# Editing a minibinder against a Lactococcus Toprim domain-containing protein

Our target is a Toprim domain-containing protein from Lactococcus.

Target sequence: MGWSKDSELKKLAKSKRIIDVAYALGMDLVKSGRNYTWKSHQGSFIISPEKNIFSWFSQGTDMRGKDSIALVQLIKGCSFKEALEFIAESKASVFKETAQAQKEFEYNLPEHSNFYFARQYLKEERGLSDDTIDFFLRQNVMALATNKNYQDGFTEPVIVFKNFDINGKMVGGARQGIFYNKRRHPEKGRMKRTLFRSDGTSGTWVDIGTKQQFKRSTPENPFKLIVFEAPIDMMSYYELHKEQLDNCRLVAMHGMNEAIISRNVLEALCLNEQEMNRVKGTESATSFLKKLDELQYSKNLEIVIATDNDSAGHQFFDSINLPHTKVVPHFAPLREGSLKADWNDQLKQVKASQKSVEPELAKAVSPEANRSKFPSIAELEM

Starting binder: MDVNKIIKEAENLSPEEKAKLRKLLVKLLKSPDKKTRFKAYQIIFALGLQEEVPEELKEAEKRDFQ

Folding the sequences together gives this model.
């Protein structure tokens, strides 16, 4: 019983403006731009009303980005429960940003009409063909845009990979920088981040087939959901396997989350949101796959885990527990001496081999190879 | 022009050699050929040379990314 009341008090305490709580504690604050500092500790103690946090940089502990509850505990030297009670009894106003934190995704990057420089990056650095790039452009899932860092005004071109919901509404996406810049991006060398406030359970997807075909899948010709960590790996997989792809959805997750798999299966199989709501009932779209696994349709479904061939990708595959649904891995082959690979690594390896044998393999490859299985090793070694 | 070779060699260039590289990059940024400008962008950003060609880079970026 105390847990329920304390949980409500904690939510209330977190909803209060930290600046009002600071004044209720009797702190002598000095305004410094958009922030406040504690008069006796100017330069080392900062309260951000806009973010509803405080930081005390000089204390030797990680006293950064702390909330109102931590502030009361620090200043009064009191217990967590006593801090909750203090805030609840204070006249502190509700924090404005708590209401604004529920803002929907908004896409606001200026897009370029000319895809040329993104195309050159995708071809020269990533080894993708024009045909593959054109396929994904026709799906309306990528564009070249300008990314701006509003803290310092830095801009750079990025490919935006777009996430759409069942209604065709853009609900998120990811940015991929096209120029290497280690000074700006020290960890990975290029910009690689999701769009601000993206729906975390969506993904960048393309369909090969129609919803009507997906709904009519059988155990002999299942609907396949094929999932990737990143869009360029998805594009690489498409290029390598397009002659064998049918009756499937490809999804780049921008991370690894089973919730994305569940939502995409449901959205791929439903014509519209009304049907989706009817099919899922009260179940969440992000957990519906666990329920679907218990139903007859699970026999017509195949989940293909095409994440990177590394420990994290294998762990993600191993974490999926769907006893009645076919779940299979399709990792890119490892190179000699390497402990990891992704599908873009595989594409580039195949392209390098093709330069020395292209005339001979062109004669050996069947033009109509989109049947019920993935290509053989011989077909990939063209 | 091998962009990867230029990047590796530029890490060890003398100030005089860097000045010659800057002059070359200005010419590449002003090229009418998009592929040539693409290579200039790759070199400039990889080597952190934005401040060596600031106005020329802004002008090219306005043309190419506006």
């Amino acid at each position: 019983m105390g847990w329920s009341k304390d949980s409500e008090l904690k939510k209330l305490a977190k909803s209060k403006r930290i600046i009002d709580v600071a004044y209720a504690l009797g702190m002598d604050l000095v305004k410094s731009g958009r922030n406040y500092t504690w008069k006796s500790h100017q330069g080392s103690f900062i309260i951000s009303p806009e973010k509803n946090i405080f930081s005390w940089f000089s204390q030797g502990t990680d006293m950064r980005g702390k909330d109102s509850i931590a502030l009361v505990q620090l200043i009064k030297g009191c217990s967590f429960k006593e801090a909750l009670e203090f805030i609840a009894e204070s006249k502190a106003s509700v924090f404005k940003e708590t209401a604004q934190a529920q803002k929907e995704f908004e896409y606001n990057l200026p897009e370029h009409s000319n895809f040329y420089f993104a195309r050159q990056y995708l071809k020269e650095e990533r080894g993708l063909s024009d045909d593959t790039i054109d396929f994904f452009l026709r799906q309306n899932v990528m564009a070249l845009a300008t990314n701006k860092n509003y803290q310092d005004g830095f801009t750079e071109p990025v490919i935006v990979f777009k996430n759409f919901d069942i209604n065709g509404k853009m609900v998120g996406g990811a940015r991929q920088g096209i120029f290497y810049n280690k000074r700006r991006h020290p960890e990975k060398g290029r910009m690689k981040r999701t769009l601000f406030r993206s729906d975390g359970t969506s993904g960048t997807w393309v369909d090969i087939g129609t919803k009507q075909q997906f709904k009519r899948s059988t155990p002999e010709n299942p609907f396949k959901l094929i999932v990737f960590e990143a869009p360029i790996d998805m594009m690489s997989y498409y290029e390598l396997h397009k002659e064998q792809l049918d009756n499937c959805r490809l999804v780049a997750m921008h991370g690894m989350n089973e919730a994305i798999i569940s939502r995409n299966v449901l959205e791929a199989l439903c014509l519209n949101e009304q049907e989706m709501n009817r099919v899922k009932g009260t179940e969440s779209a992000t957990s519906f796959l666990k329920k679907l696994d218990e139903l007859q349709y699970s026999k017509n479904l195949e989940i293909v885990i095409a994440t990177d061939n590394d420990s994290a990708g294998h762990q993600f595959f191993d974490s999926i527990n769907l006893p009645h649904t076919k779940v299979v891995p399709h990792f890119a082959p490892l190179r000699e001496g390497s402990l990891k690979a992704d599908w873009n690594d595989q594409l580039k390896q195949v392209k390098a081999s093709q330069k020395s044998v292209e005339p001979e393999l062109a004669k050996a490859v069947s033009p109509e190879a989109n049947r019920s299985k993935f290509p053989s090793i011989a077909e990939l070694e063209m | 022009m091998d962009v990867n070779k230029i990047i590796k060699e530029a890490e060890n260039l003398s100030p005089e050699e860097k000045a010659k590289l800057r002059k070359l990059l200005v010419k590449l940024l002003k090229s009418p050929d998009k592929k040539t400008r693409f290579k200039a962008y790759q070199i400039i950003f990889a080597l952190g040379l934005q401040e060596e060609v600031p106005e020329e880079l802004k002008e090219a970026e306005k043309r190419d990314f506006q």

Every structure and outcome here is a computed prediction, and none comes from an experiment.

## Trial 1: F45->M

We begin with the starting binder as our reference. Its F45, on helix 3, rests against the target's F179 and N181. With methionine there, computed binding is essentially unaltered.

M45 keeps F179 and lets go of N181, so a flexible hydrophobic side chain seems an adequate substitute for the ring. With nothing gained, we keep the reference.

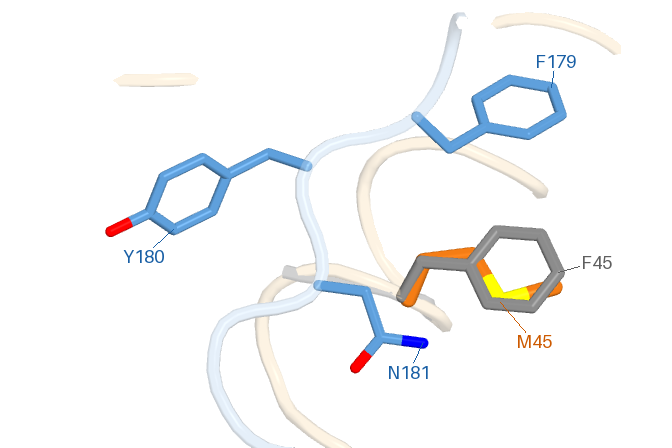
F45->M near target F179, Y180 and N181, with the old side chain gray, the new one orange and target residues blue, as in all the close-ups. Dashes in these pictures mark polar contacts in a single prediction; the text goes by what most predictions agree on, which may be fewer bonds.

## Trial 2: L47->W/F65->L

The binder's L47, on helix 3, only grazes target R183. Its F65, in the C-terminal loop, nestles among target H112, F117, L144, P157 and F179, and its backbone hydrogen-bonds to H112. With both edits, this binder is predicted to grip the target far worse.

W47 reaches target R371, F374 and P375, while L65 retains only H112 and F117. Leucine may fill that hydrophobic site poorly, or the bulky tryptophan may be disruptive; we cannot separate the two. Neither edit goes forward.

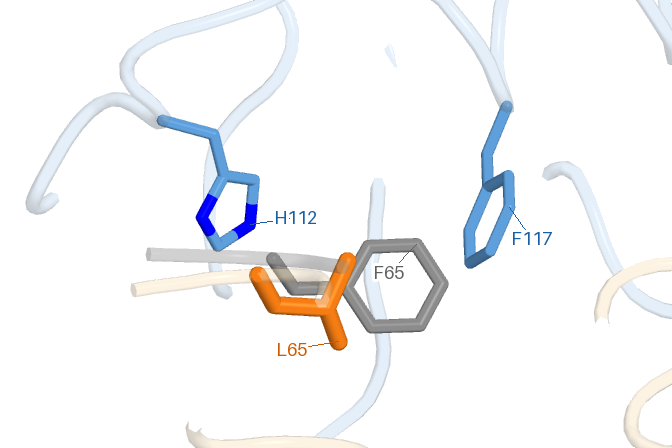
F65->L beside target H112 and F117.

## Trial 3: Y41->R/D64->Y

On binder helix 3, Y41 lies against target F117 and F179, and on helix 4, D64 also touches F117. Assessed together, these edits give a binder that underperforms the reference in the prediction.

The binder adopts a different pose. R41 touches target F117 and Q120 and forms a salt bridge with E124, but leaves F179. Y64 meets target L137 instead of F117. The new charge pair apparently cannot make up for the disturbed aromatic packing, and we drop both edits.

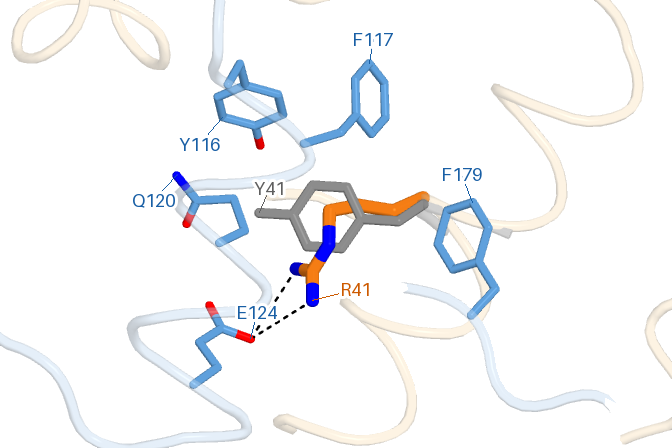
Y41->R with target Y116, F117, Q120, E124 and F179.

## Trial 4: F38->V

Now consider the binder's F38, on helix 3, surrounded by target F117, Q120, Y121 and F179. For valine here, the computed result is much weaker binding.

No reliable pose emerges, so we have no new contacts to read. A short, branched side chain presumably cannot span the space the ring fills, and valine is also less suited to a helix. F38 stays.

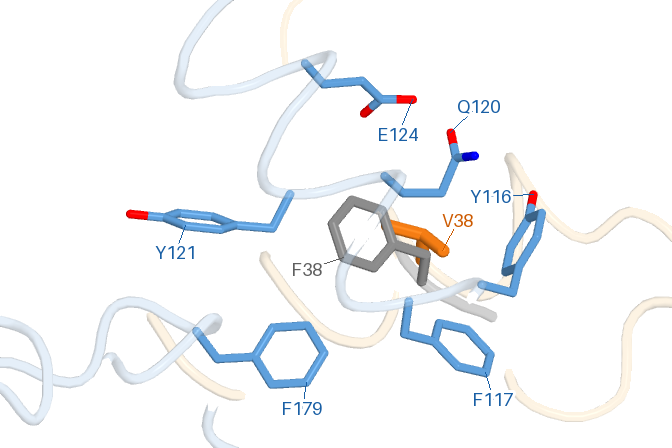
F38->V laid onto the earlier pose, with target Y116, F117, Q120, Y121, E124 and F179.

## Trial 5: F65->M

We return to the binder's F65, which sits among target H112, F117, L144, P157 and F179. With methionine alone, this binder is expected to grip the target about the same.

M65 leaves most of that site, settling against target P110 and H112 and making a backbone hydrogen bond with S113. The binder's Q66 also bonds to S113, and its F45 picks up target F154. Perhaps the tail's alternative hold offsets the lost packing. The reference is unchanged.

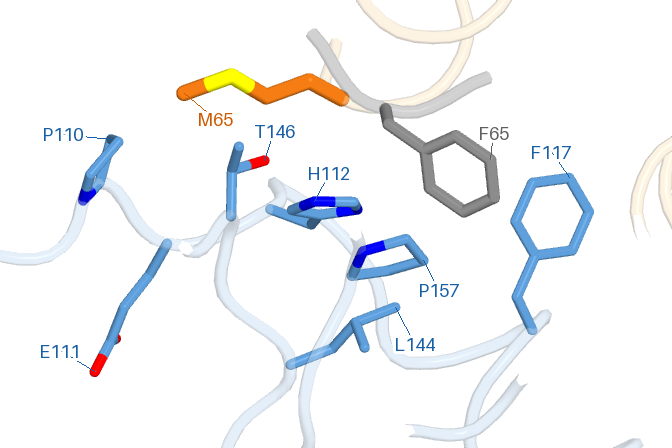
F65->M with target P110, E111, H112, F117, L144, T146 and P157.

## Trial 6: A46->M/G48->E

Near the end of binder helix 3, A46 shares a backbone hydrogen bond with target Y180. In the following loop, the backbone of G48 bonds to target R183. When we assess the pair, the modelled binder underperforms the reference.

The contacts don't explain this: M46 keeps the Y180 bond, and E48 makes both a hydrogen bond and a salt bridge with R183. One possibility is that this turn needs small residues, since glycine allows backbone angles that glutamate resists. We keep neither edit.

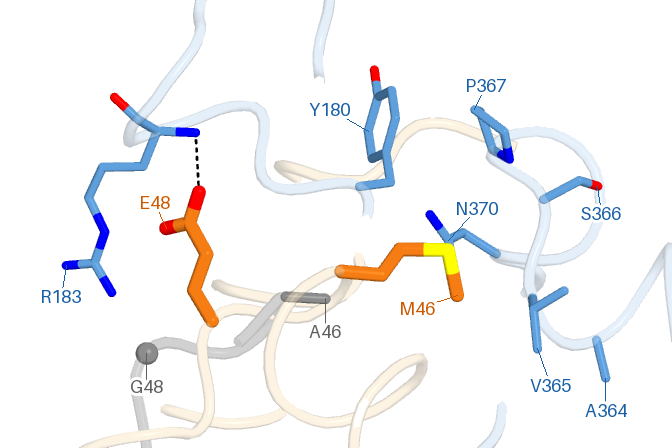
A46->M/G48->E with target Y180, R183 and the stretch around S366.

## Trial 7: A46->R

Here we change only the binder's A46, the backbone partner of target Y180. Computed binding is weaker.

The pose shifts, R46 leans on Y180 without the backbone bond, and the binder's F65 loses target L144. Both long side chains tried at 46 appear in poorer designs, which suggests that alanine suits this close approach. It remains in place.

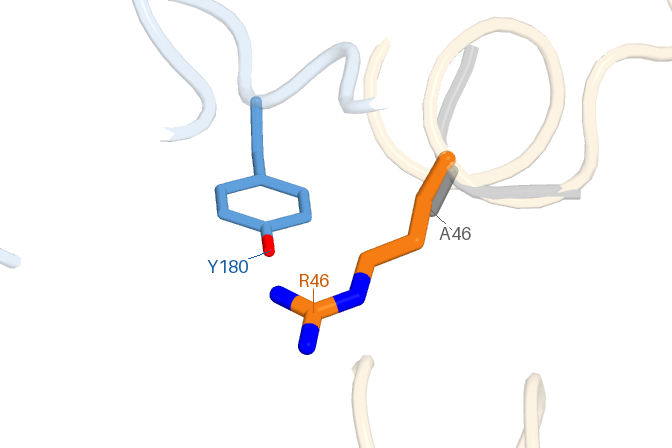
A46->R beside target Y180.

## Trial 8: Y41->F

This edit removes just the hydroxyl from the binder's Y41, whose ring touches target F117 and F179. With it, the binder is predicted to grip the target worse.

F41 touches the same residues. Binder K34 loses target F117, but that also happens in trial 5 at no net cost, so the contacts offer no clear explanation. The hydroxyl may suit a partly exposed position. We retain the tyrosine.

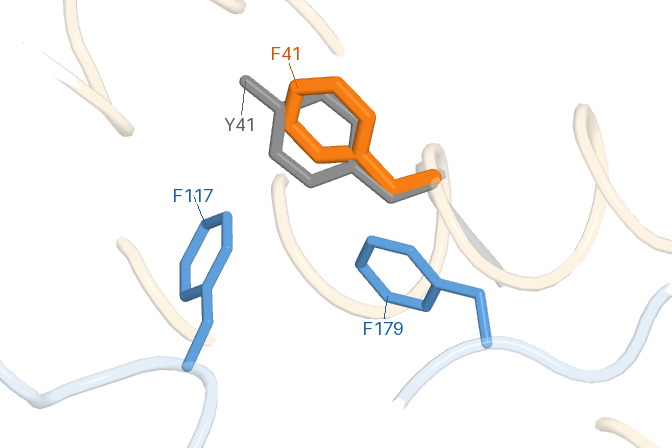
Y41->F with target F117 and F179.

## Trial 9: K35->Y

Early in binder helix 3, K35 contributes a backbone hydrogen bond to target Y116. Assessed with tyrosine there, the binder is predicted to outperform the reference.

The pose shifts and the Y116 bond survives, while Y35 both packs against target E124 and hydrogen-bonds to it. Tyrosine probably helps by pairing a broad ring with a hydroxyl that can donate to a carboxylate. The K35->Y binder becomes our reference.

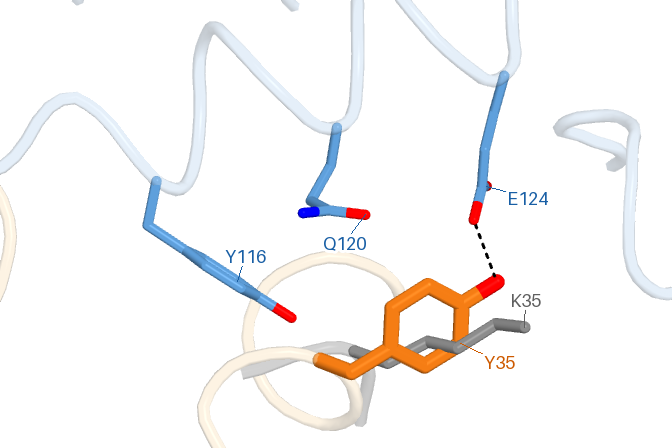
K35->Y with target Y116, Q120 and E124.

## Trial 10: F38->V

With Y35 in place, we again replace the binder's F38, which still touches target F117, Q120, Y121 and F179. The computed outcome is weaker binding.

This time we can inspect a pose, though a shifted one. V38 reaches F117 and Q120 but neither Y121 nor F179. The same edit loses on two backgrounds, which argues that this site needs a larger side chain. We keep F38.

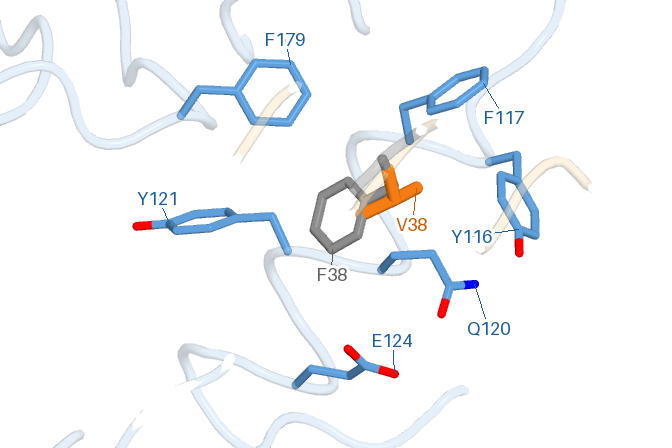
F38->V among target Y116, F117, Q120, Y121, E124 and F179.

## Trial 11: K20->D/F65->L

The binder's K20, on helix 2, has no lasting target contact. Its F65 occupies the usual hydrophobic site, with backbone bonds to target H112 and now T146. With these edits, the modelled binder grips the target worse.

D20 finds no steady partner either. In a shifted pose, L65 keeps H112, F117 and P157 but loses L144, T146 and F179, and binder Y35 loses its bond to target Y116. Leucine may again underfill the site without gaining methionine's alternative hold, though the charge reversal could also contribute. Both edits are set aside.

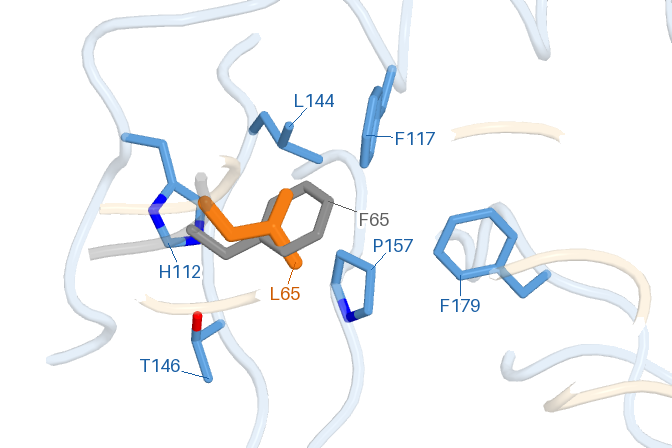
F65->L with target H112, F117, L144, T146, P157 and F179.

## Trial 12: M1->W/F38->H

The binder's N-terminal M1 has no consistent partner, while its F38 contacts target F117, Q120, Y121 and F179. On assessment, the edited binder is predicted to underperform the reference.

W1 packs against target K373 and F374 and bonds to the backbone of S372. But the pose shifts, H38 misses Y121, and binder Y35 loses target E124. A smaller, more polar ring may suit this aromatic cluster less well, although the tryptophan could be what moves the binder. Our reference stands.

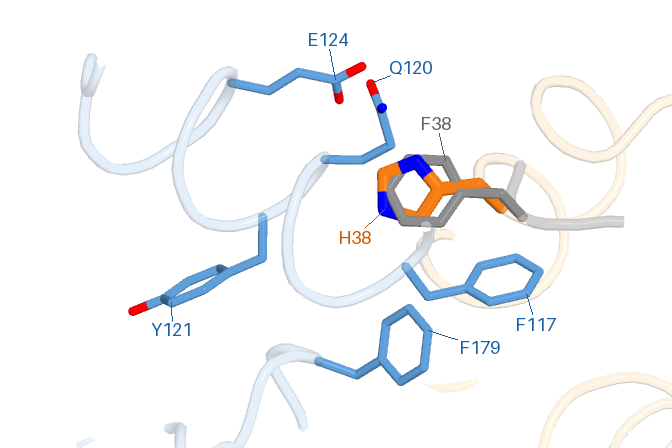
F38->H with target F117, Q120, Y121, E124 and F179.

## Trial 13: L28->M/F45->K

On binder helix 2, L28 makes no regular target contact; on helix 3, F45 touches target F179 and N181. For this pair, computed binding is far weaker.

M28 merely brushes target L380, and K45 keeps only F179. Methionine at 45 has that same contact without penalty, so a charge beside a hydrophobic surface is a plausible cause. The edit at 28 could also disturb the binder's own packing. Neither is carried forward.

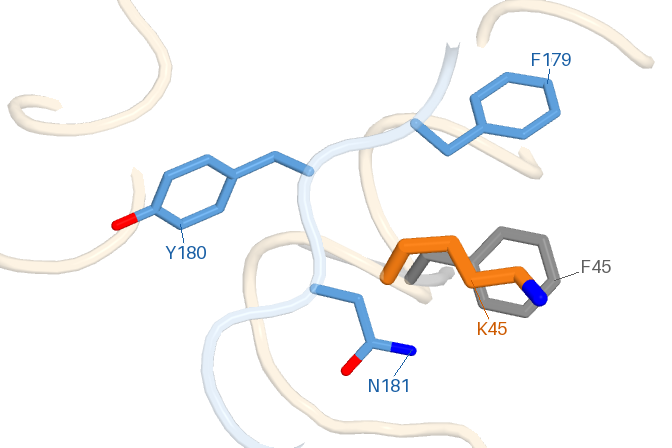
F45->K near target F179, Y180 and N181.

## Trial 14: L13->Y/F45->Y

The binder's L13 sits in a loop with no steady target partner, and its F45 rests on target F179 and N181. With tyrosine at both, this binder is predicted to grip the target better.

The pose shifts. Y13 reaches target I377, and Y45 spreads across target F154, E156, P157 and F179, while binder F65 gives up its bond to T146. Broader packing at both sites may explain the gain, but we cannot credit either edit alone. Both join the reference.

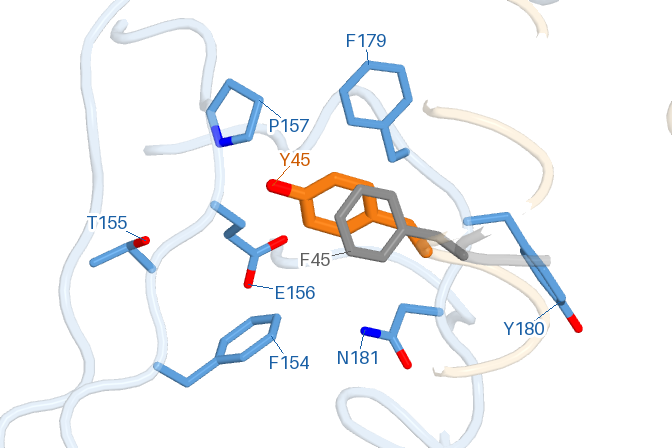
F45->Y with target F154, T155, E156, P157, F179, Y180 and N181.

## The resulting binder: L13->Y/K35->Y/F45->Y

That design is our best overall. Its predicted binding is far better than the starting binder's, and its modelled interface is confident.

Final binder: MDVNKIIKEAENYSPEEKAKLRKLLVKLLKSPDKYTRFKAYQIIYALGLQEEVPEELKEAEKRDFQ

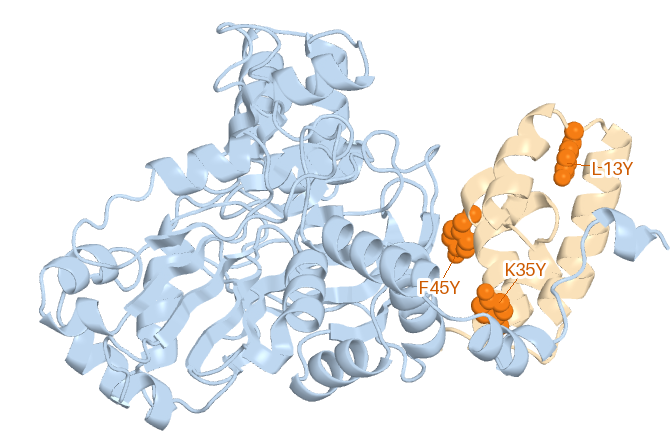
The whole final complex, with the target pale blue, the binder pale orange and side chains that differ from the start as orange spheres.

## What this target wants from a binder

The predictions favor aromatic side chains around the target's F117 and F179. On the binder, that means phenylalanine at 38 and tyrosine at 41, with F65 filling the neighbouring site, although methionine is tolerated at 65. Binder position 45 appears to want an uncharged packing residue, with tyrosine in the best design.

At the edges, they favor binder Y35 against target E124, and a small residue at binder 46 that preserves the backbone bond to target Y180. The final model also engages the target's C-terminal region: binder Y13 meets I377, L24 meets L380, K20 pairs with E381, and L28 and T36 touch F374. None of those contacts is tested alone.

The predictions argue against shrinking binder F38, removing the hydroxyl of Y41 or putting arginine at 46. Leucine at 65, lysine at 45 and glutamate at 48 are suspect too, though each comes with a second edit. Above all, new salt bridges or peripheral contacts do not guarantee a predicted gain, especially when the aromatic centre is disturbed.